Designing a minibinder against a bacterial DUF4176 domain-containing protein

This site on a bacterial DUF4176 domain-containing protein posed a problem of mixed chemistry. Its strands carried aromatic and aliphatic side chains, while its loops were rich in charged and small residues. A binder had to cover nonpolar surface without stranding the polar groups beside it. All structures and outcomes described here were computed, and none was measured in an experiment.

The target sequence was: MQNNINDLLPIGSVVLLKEGTKKAMVFGVKQVDKASETEFDYIGVVYPEGNLGDGSQFFFNHDAIEEVFFRGYEDDERKVFVEKIKEYYDKL

The starting 92-residue minibinder was: MEEEVRRLFEELAEKLSELPDWLQLIVETANELAEEGVPEGDVSAIAQILNFLAAGSKAAAREMFDRVPEEDREYIMRILRLFLEDLERKLQ

This is the structural model for those sequences.
């Protein structure tokens, strides 16, 4: 129903967006899109080309994802990062 | 403006899908707009919309457009129409 921070994909995950024909890679999470002044779950880049500069980045939410082809790397460092995100949103 | 946006986005998606190097073109366009003094938020919105359209994600493109501040939407539409005209010339 609502976005769950525990459901966030790790950076490096490769996904296909609904109706899309080109895969994307998760480049960052919980980022504010300057264009819309809106926070999105993900900022992505086109797979496999990657980041070619500001013109190759785009924002989307978890519910825009059709399929996950690869889940990115996870370790204790990432778990700590996710806990910090949860703490930030709990204080709001 | 809804029908006008729908038609423009359909034409852009169609024309971009005909270009094997559409990602490079979008990146170059974003750089040119920035050099011409187009505000950073508008450049970002245009690049995101074009990336979504080229990748076939029309719903994501429309959602991005609808989240742009209302006062910027006509300006963004004007730039997108000029971009379409350039695309049509390249494809002749």
């Amino acid at each position: 129903m609502q976005n769950n921070i525990n459901d966030l994909l790790p950076i490096g995950s490769v996904v296909l967006l609904k109706e899309g024909t080109k895969k994307a890679m998760v480049f960052g999470v919980k980022q504010v899109d300057k264009a819309s002044e809106t926070e999105f779950d993900y900022i992505g880049v086109v797979y496999p080309e990657g980041n070619l500069g500001d013109g190759s980045q785009f924002f989307f939410n978890h519910d825009a994802i059709e399929e996950v082809f690869f889940r990115g790397y996870e370790d204790d460092e990432r778990k700590v990062f996710v806990e910090k995100i949860k703490e930030y949103y709990d204080k709001l | 403006m809804e029908e006008e946006v729908r038609r423009l986005f359909e034409e852009l998606a169609e024309k971009l899908s005909e270009l094997p190097d559409w990602l490079q073109l979008i990146v170059e366009t974003a750089n040119e707009l920035a050099e011409e003094g187009v505000p950073e938020g508008d450049v970002s919105a245009i690049a995101q919309i074009l990336n979504f359209l080229a990748a076939g994600s029309k719903a994501a493109a429309r959602e991005m457009f609808d989240r742009v501040p209302e006062e910027d939407r006509e300006y963004i539409m004007r730039i997108l129409r000029l971009f379409l005209e350039d695309l049509e010339r390249k494809l002749q």

Each trial mutated the binder and was compared with the baseline, the best design up to that point.

Given S57M, in trial 1, the model expected diminished binding. The binder's loop residue S57 had lain at the edge of target residues L17 to G20, and with methionine the binder could not be placed reliably. The longer, nonpolar side chain may have fitted poorly beside that loop. The starting design remained the baseline.

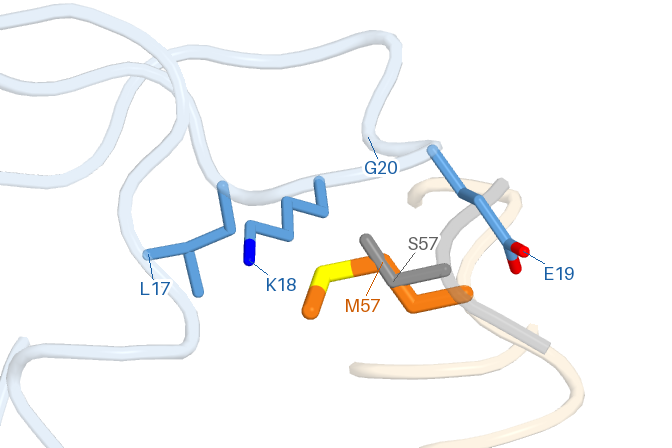
S57M beside target L17, K18, E19 and G20, with the old side chain in gray, the new one in orange and target residues in blue. The close-ups each come from a single predicted structure, whose polar contacts are dashed; only those that persist from model to model count as bonds in the text.

If G41I were adopted, trial 2 predicted, the baseline would be the better binder. G41, in binder helix 3, had only grazed target A35, and the variant had no dependable binding mode. So light a contact did not explain the loss, and the mutation was dropped.

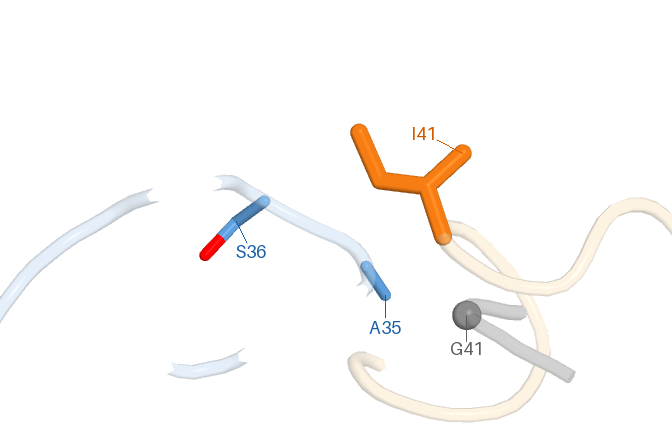
G41I with target A35 and S36.

The Q48H/V68L variant of trial 3, modelled with the target, seemed a far weaker binder and was discarded. Binder Q48 had hydrogen-bonded to target D33 and the F59 backbone while resting against F58 and F59, whereas binder V68 had hardly reached target A35. The variant's placement was uncertain. Histidine probably could not reproduce glutamine's hydrogen bonds, though neither mutation was tested alone.

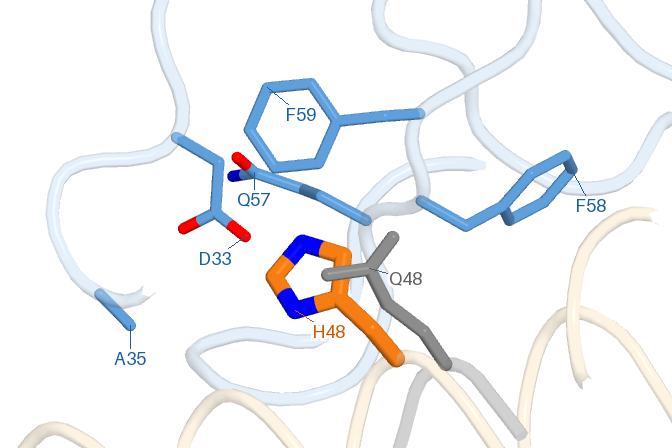
Q48H among target D33, Q57, F58 and F59.

With E10R/K58P, in trial 4, the binder was predicted to hold the target far less firmly, and the baseline stood. Binder E10 had made no steady contact, and K58 had only brushed target E19. No convincing complex emerged. Proline might have disturbed binder helix 4, but its effect could not be separated from the charge reversal in helix 1.

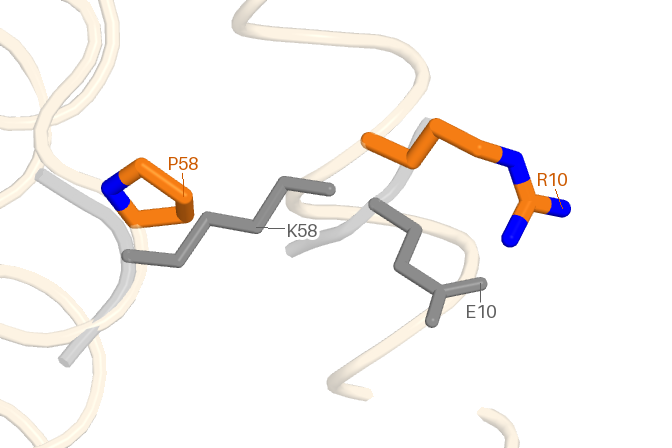
K58P and E10R, with no target residue near enough to draw.

Given V27N/G56K, in trial 5, the model expected greatly diminished binding. Binder V27 had sat against target L52 and S56, and binder G56 had skirted target E19 to T21. The variant lacked a reliable orientation and was rejected. Either a polar amide at a nonpolar contact or the loss of a flexible loop glycine could have been responsible.

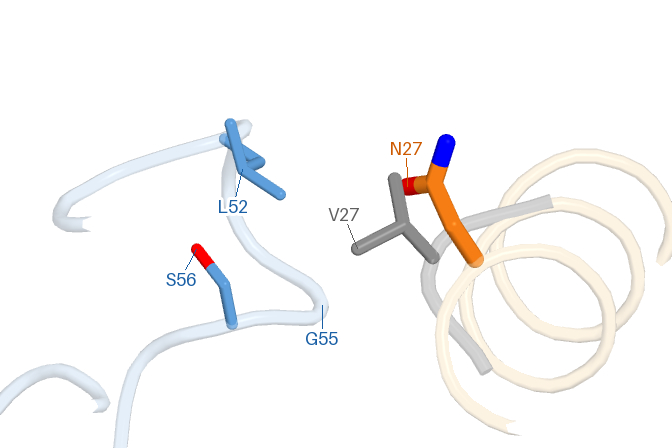
V27N, laid onto the earlier design's pose, with target L52, G55 and S56.

If L23A went ahead, trial 6 predicted, the baseline would be much the better binder, so leucine stayed. From binder helix 2, L23 had nestled among target V46, E49, L52 and S56. With alanine the model could not settle on a complex, which suggested that a methyl group was too small to fill this space.

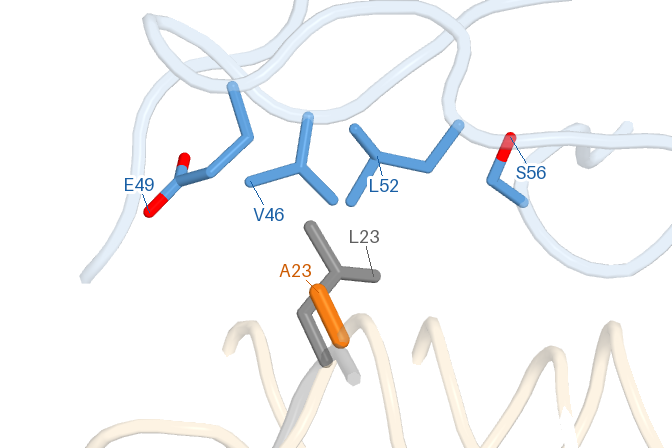
L23A facing target V46, E49, L52 and S56.

The modelled V27Y variant of trial 7 appeared to bind far more weakly and was set aside. Valine's fit against target L52 and S56 gave way to an uncertain placement. Tyrosine was plausibly too bulky, and, like the asparagine tried earlier, it replaced a compact, wholly nonpolar side chain.

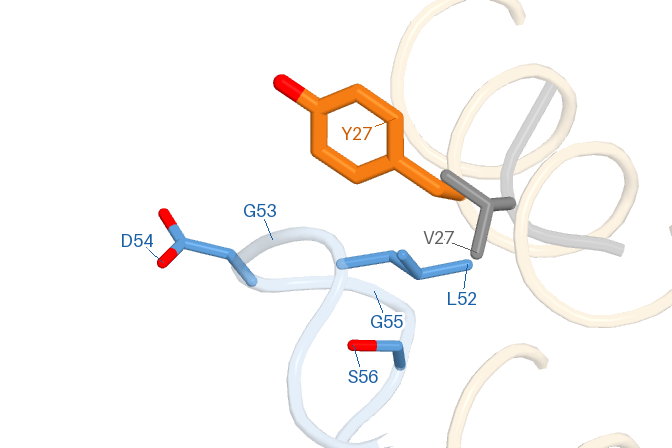
V27Y alongside the target stretch from L52 to S56.

With A45G, in trial 8, the binder was computed to hold the target about as firmly. Both residues only skimmed target A35. New hydrogen bonds appeared elsewhere, between the backbones of binder A55 and target K22 and from the binder's A59 backbone to target E19. They brought no clear advantage, and the baseline was unchanged.

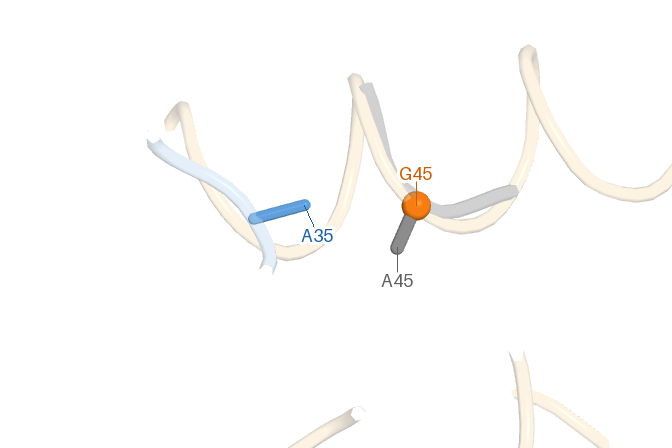
A45G next to target A35.

Given S57Q/R67H, in trial 9, the model expected diminished binding, and neither mutation was kept. Binder S57 had bordered target L17 to G20, and binder R67 had lain against target F40. The variant could not be positioned with confidence. A longer residue at 57, as with methionine, or a shorter reach at 67 might have accounted for this.

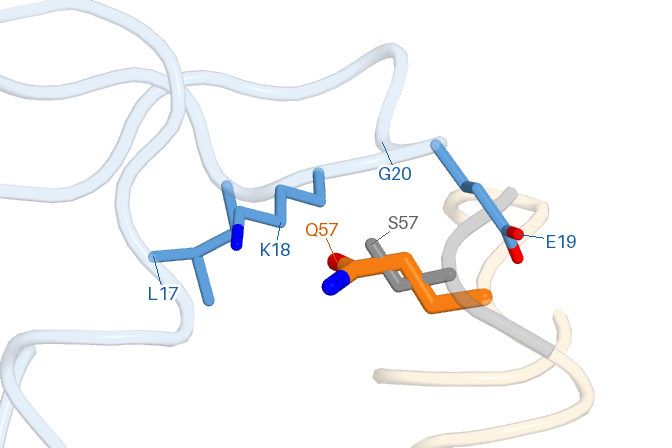
S57Q near target L17, K18, E19 and G20.

If F52Y/R67M were adopted, trial 10 predicted, the baseline would bind far better, and so it was retained. Binder F52 had contacted target L17 and F58, and binder R67 had met target F40. No trustworthy complex remained. A hydroxyl may have been costly between nonpolar neighbours, although the loss of arginine could also have contributed.

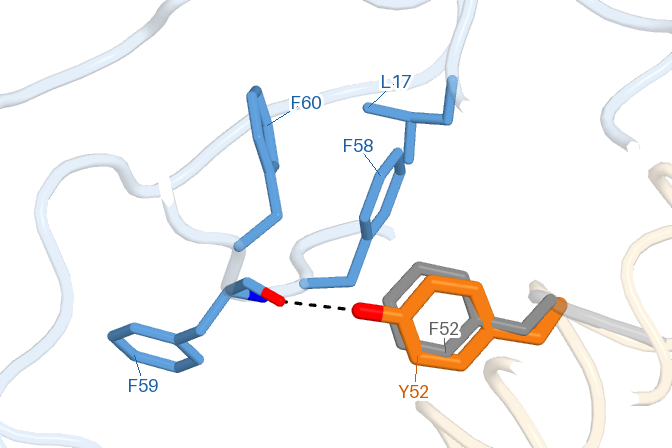
F52Y among target L17, F58, F59 and F60.

The A59V variant of trial 11, modelled in the complex, seemed a stronger binder and became the baseline. In binder helix 4, alanine had scarcely reached target E19, whereas valine rested against it, presumably helped by its extra methyl groups. A close approach of like charges, between binder E40 and target D54, also disappeared.

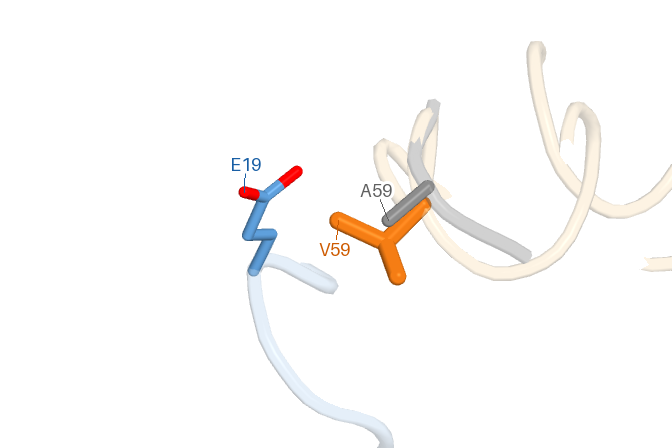
A59V beside target E19.

With A30K, in trial 12, the binder was predicted to hold the target far less firmly, and alanine was kept. Binder A30 had lightly touched target G55, and the lysine variant found no clear binding mode. There may have been too little room for a long, charged side chain against that loop, even with target D54 nearby.

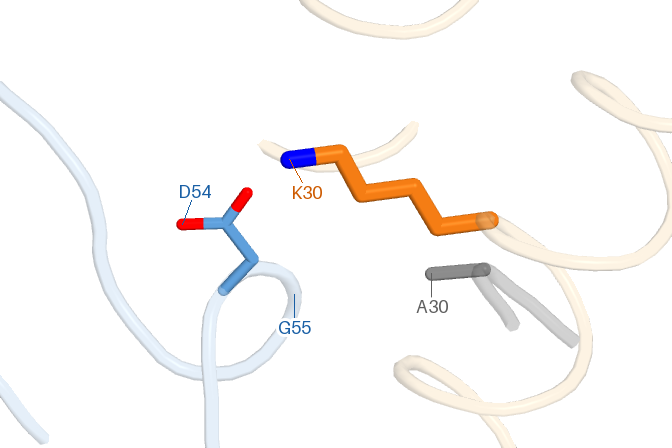
A30K with target D54 and G55.

Given N51T/S57T, in trial 13, the model expected greatly diminished binding. In the baseline, binder N51 had hydrogen-bonded to the target's G55 backbone and leaned on F58, while binder S57 had bonded to the target's K18 backbone. The variant could not be placed reliably and was dropped. Threonine's branched shape may have spoiled either bond.

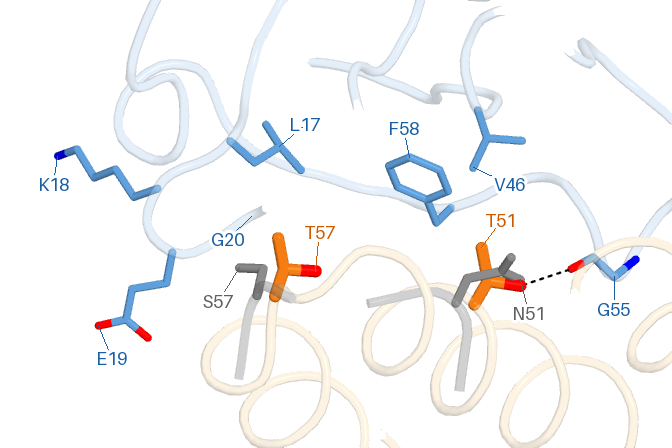
N51T and S57T with target residues including K18, V46, G55 and F58.

If L23Y went ahead, trial 14 predicted, the baseline would be the better binder by far, so leucine again stayed. Its contacts with target V46, E49, L52 and S56 gave way to an ill-defined complex. Together with L23A, this suggested a space matched to leucine, which neither a small residue nor a large polar ring suited.

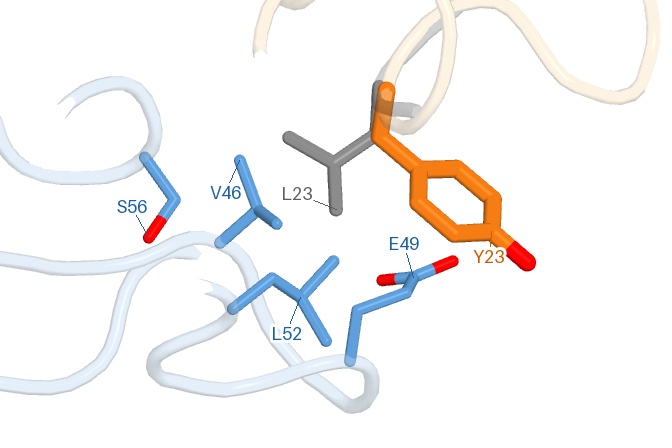
L23Y facing target V46, E49, L52 and S56.

The modelled G41W variant of trial 15 seemed a weaker binder and was not carried forward. Tryptophan, like glycine, only grazed target K34 and A35, while binder V27 gained contact with target L52. These contacts did not explain the decline, although both large replacements for G41 had now fared worse.

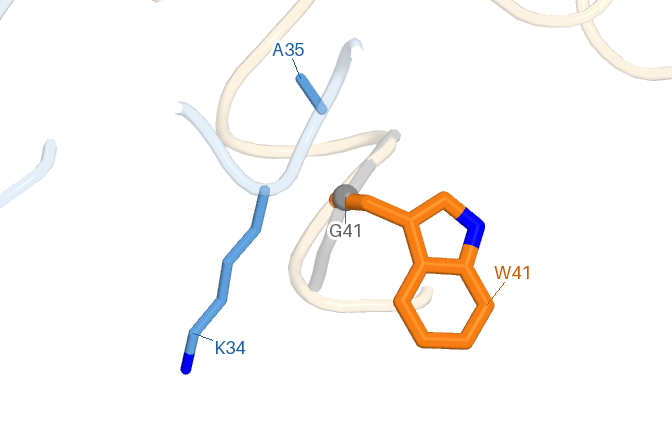
G41W near target K34 and A35.

With A55L, in trial 16, the binder was predicted to hold the target far more firmly, and this mutation joined A59V in the baseline. Alanine had hydrogen-bonded through its backbone to target T21 and rested on K22. Leucine lost one bond to T21 but paired its backbone with those of both T21 and K22, and extended its packing from K22 to target V46 and F58. The binder's V59 backbone also gained a hydrogen bond to target E19. Leucine probably filled a nonpolar hollow that alanine had left open.

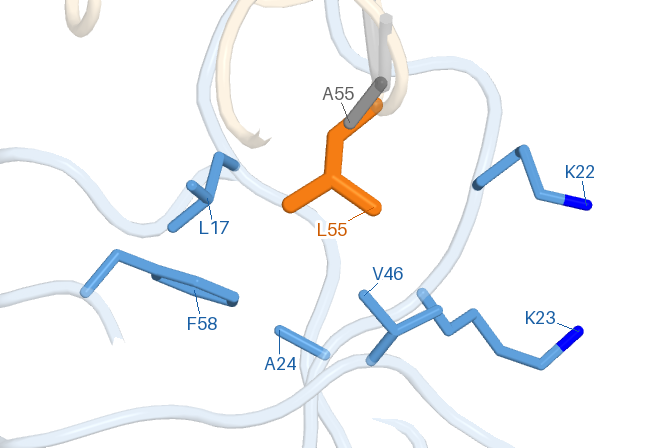
A55L among target L17, K22, A24, V46 and F58.

Given A47S, in trial 17, the model expected essentially unaltered binding, and the baseline kept alanine. Both residues lay against target G55. The hydroxyl was apparently tolerated but found no hydrogen-bond partner on the target.

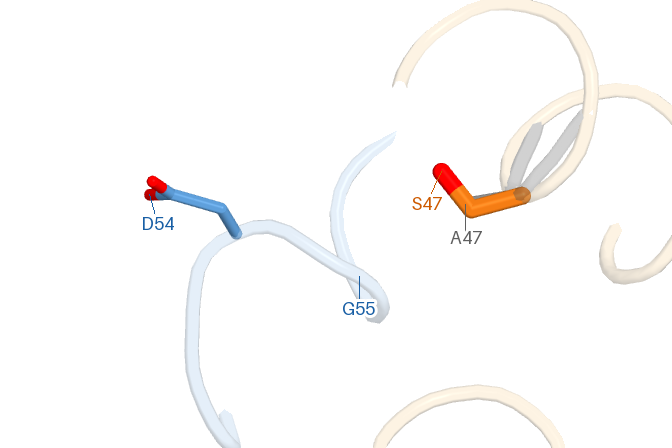
A47S beside target D54 and G55.

If A45G/M64R went ahead, trial 18 predicted, the baseline would be outperformed, and both mutations were carried forward. Binder M64 had only brushed target D33, F40 and F59, whereas arginine formed a salt bridge with D33. Position 45 lost its faint contact with target A35. Elsewhere, binder R67 gained a hydrogen bond to target T38, and binder E40 lost its salt bridge with target K34. The new charge pair seemed the likelier cause, since A45G had been neutral on an earlier baseline, but M64R was never tested alone.

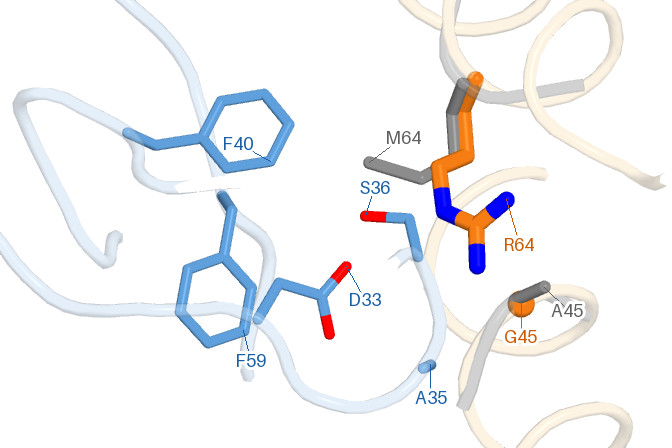
M64R and A45G with target D33, A35, S36, F40 and F59.

The best design overall carried A45G/A55L/A59V/M64R. It had a confidently modelled interface and was predicted to bind far better than the starting design.

Its sequence was: MEEEVRRLFEELAEKLSELPDWLQLIVETANELAEEGVPEGDVSGIAQILNFLALGSKVAARERFDRVPEEDREYIMRILRLFLEDLERKLQ

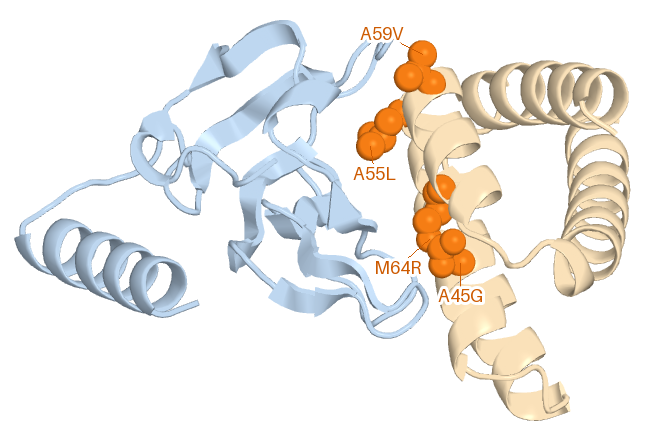
The whole final complex, with the target in pale blue, the binder in pale orange and side chains that differ from the start as orange spheres.

The predictions favored a binder with closely fitted nonpolar side chains over target L17, V46, L52 and F58. In the binder, this meant leucines at 23 and 55 and a compact valine at 27, alongside the aromatic W22 and F52. Polar binder residues surrounded them: Q48 bonded to target D33 and the F59 backbone, N51 to the target's G55 backbone and S57 to its K18 backbone. At the margins, the predictions favored valine at 59 against target E19 and, probably, arginine at 64 opposite target D33, with binder R67 reaching target T38 and F40. Support for binder positions 48, 51, 52, 64 and 67 came only from contacts and paired mutations, and W22 was never varied.

The predictions weighed against shrinking binder L23, placing tyrosine at 23 or 27, putting lysine at 30 and adding bulk at 41 or 57. Larger side chains were favored only where they reached a complementary part of the target, most clearly where leucine at 55 combined nonpolar packing with backbone hydrogen bonds to target T21 and K22.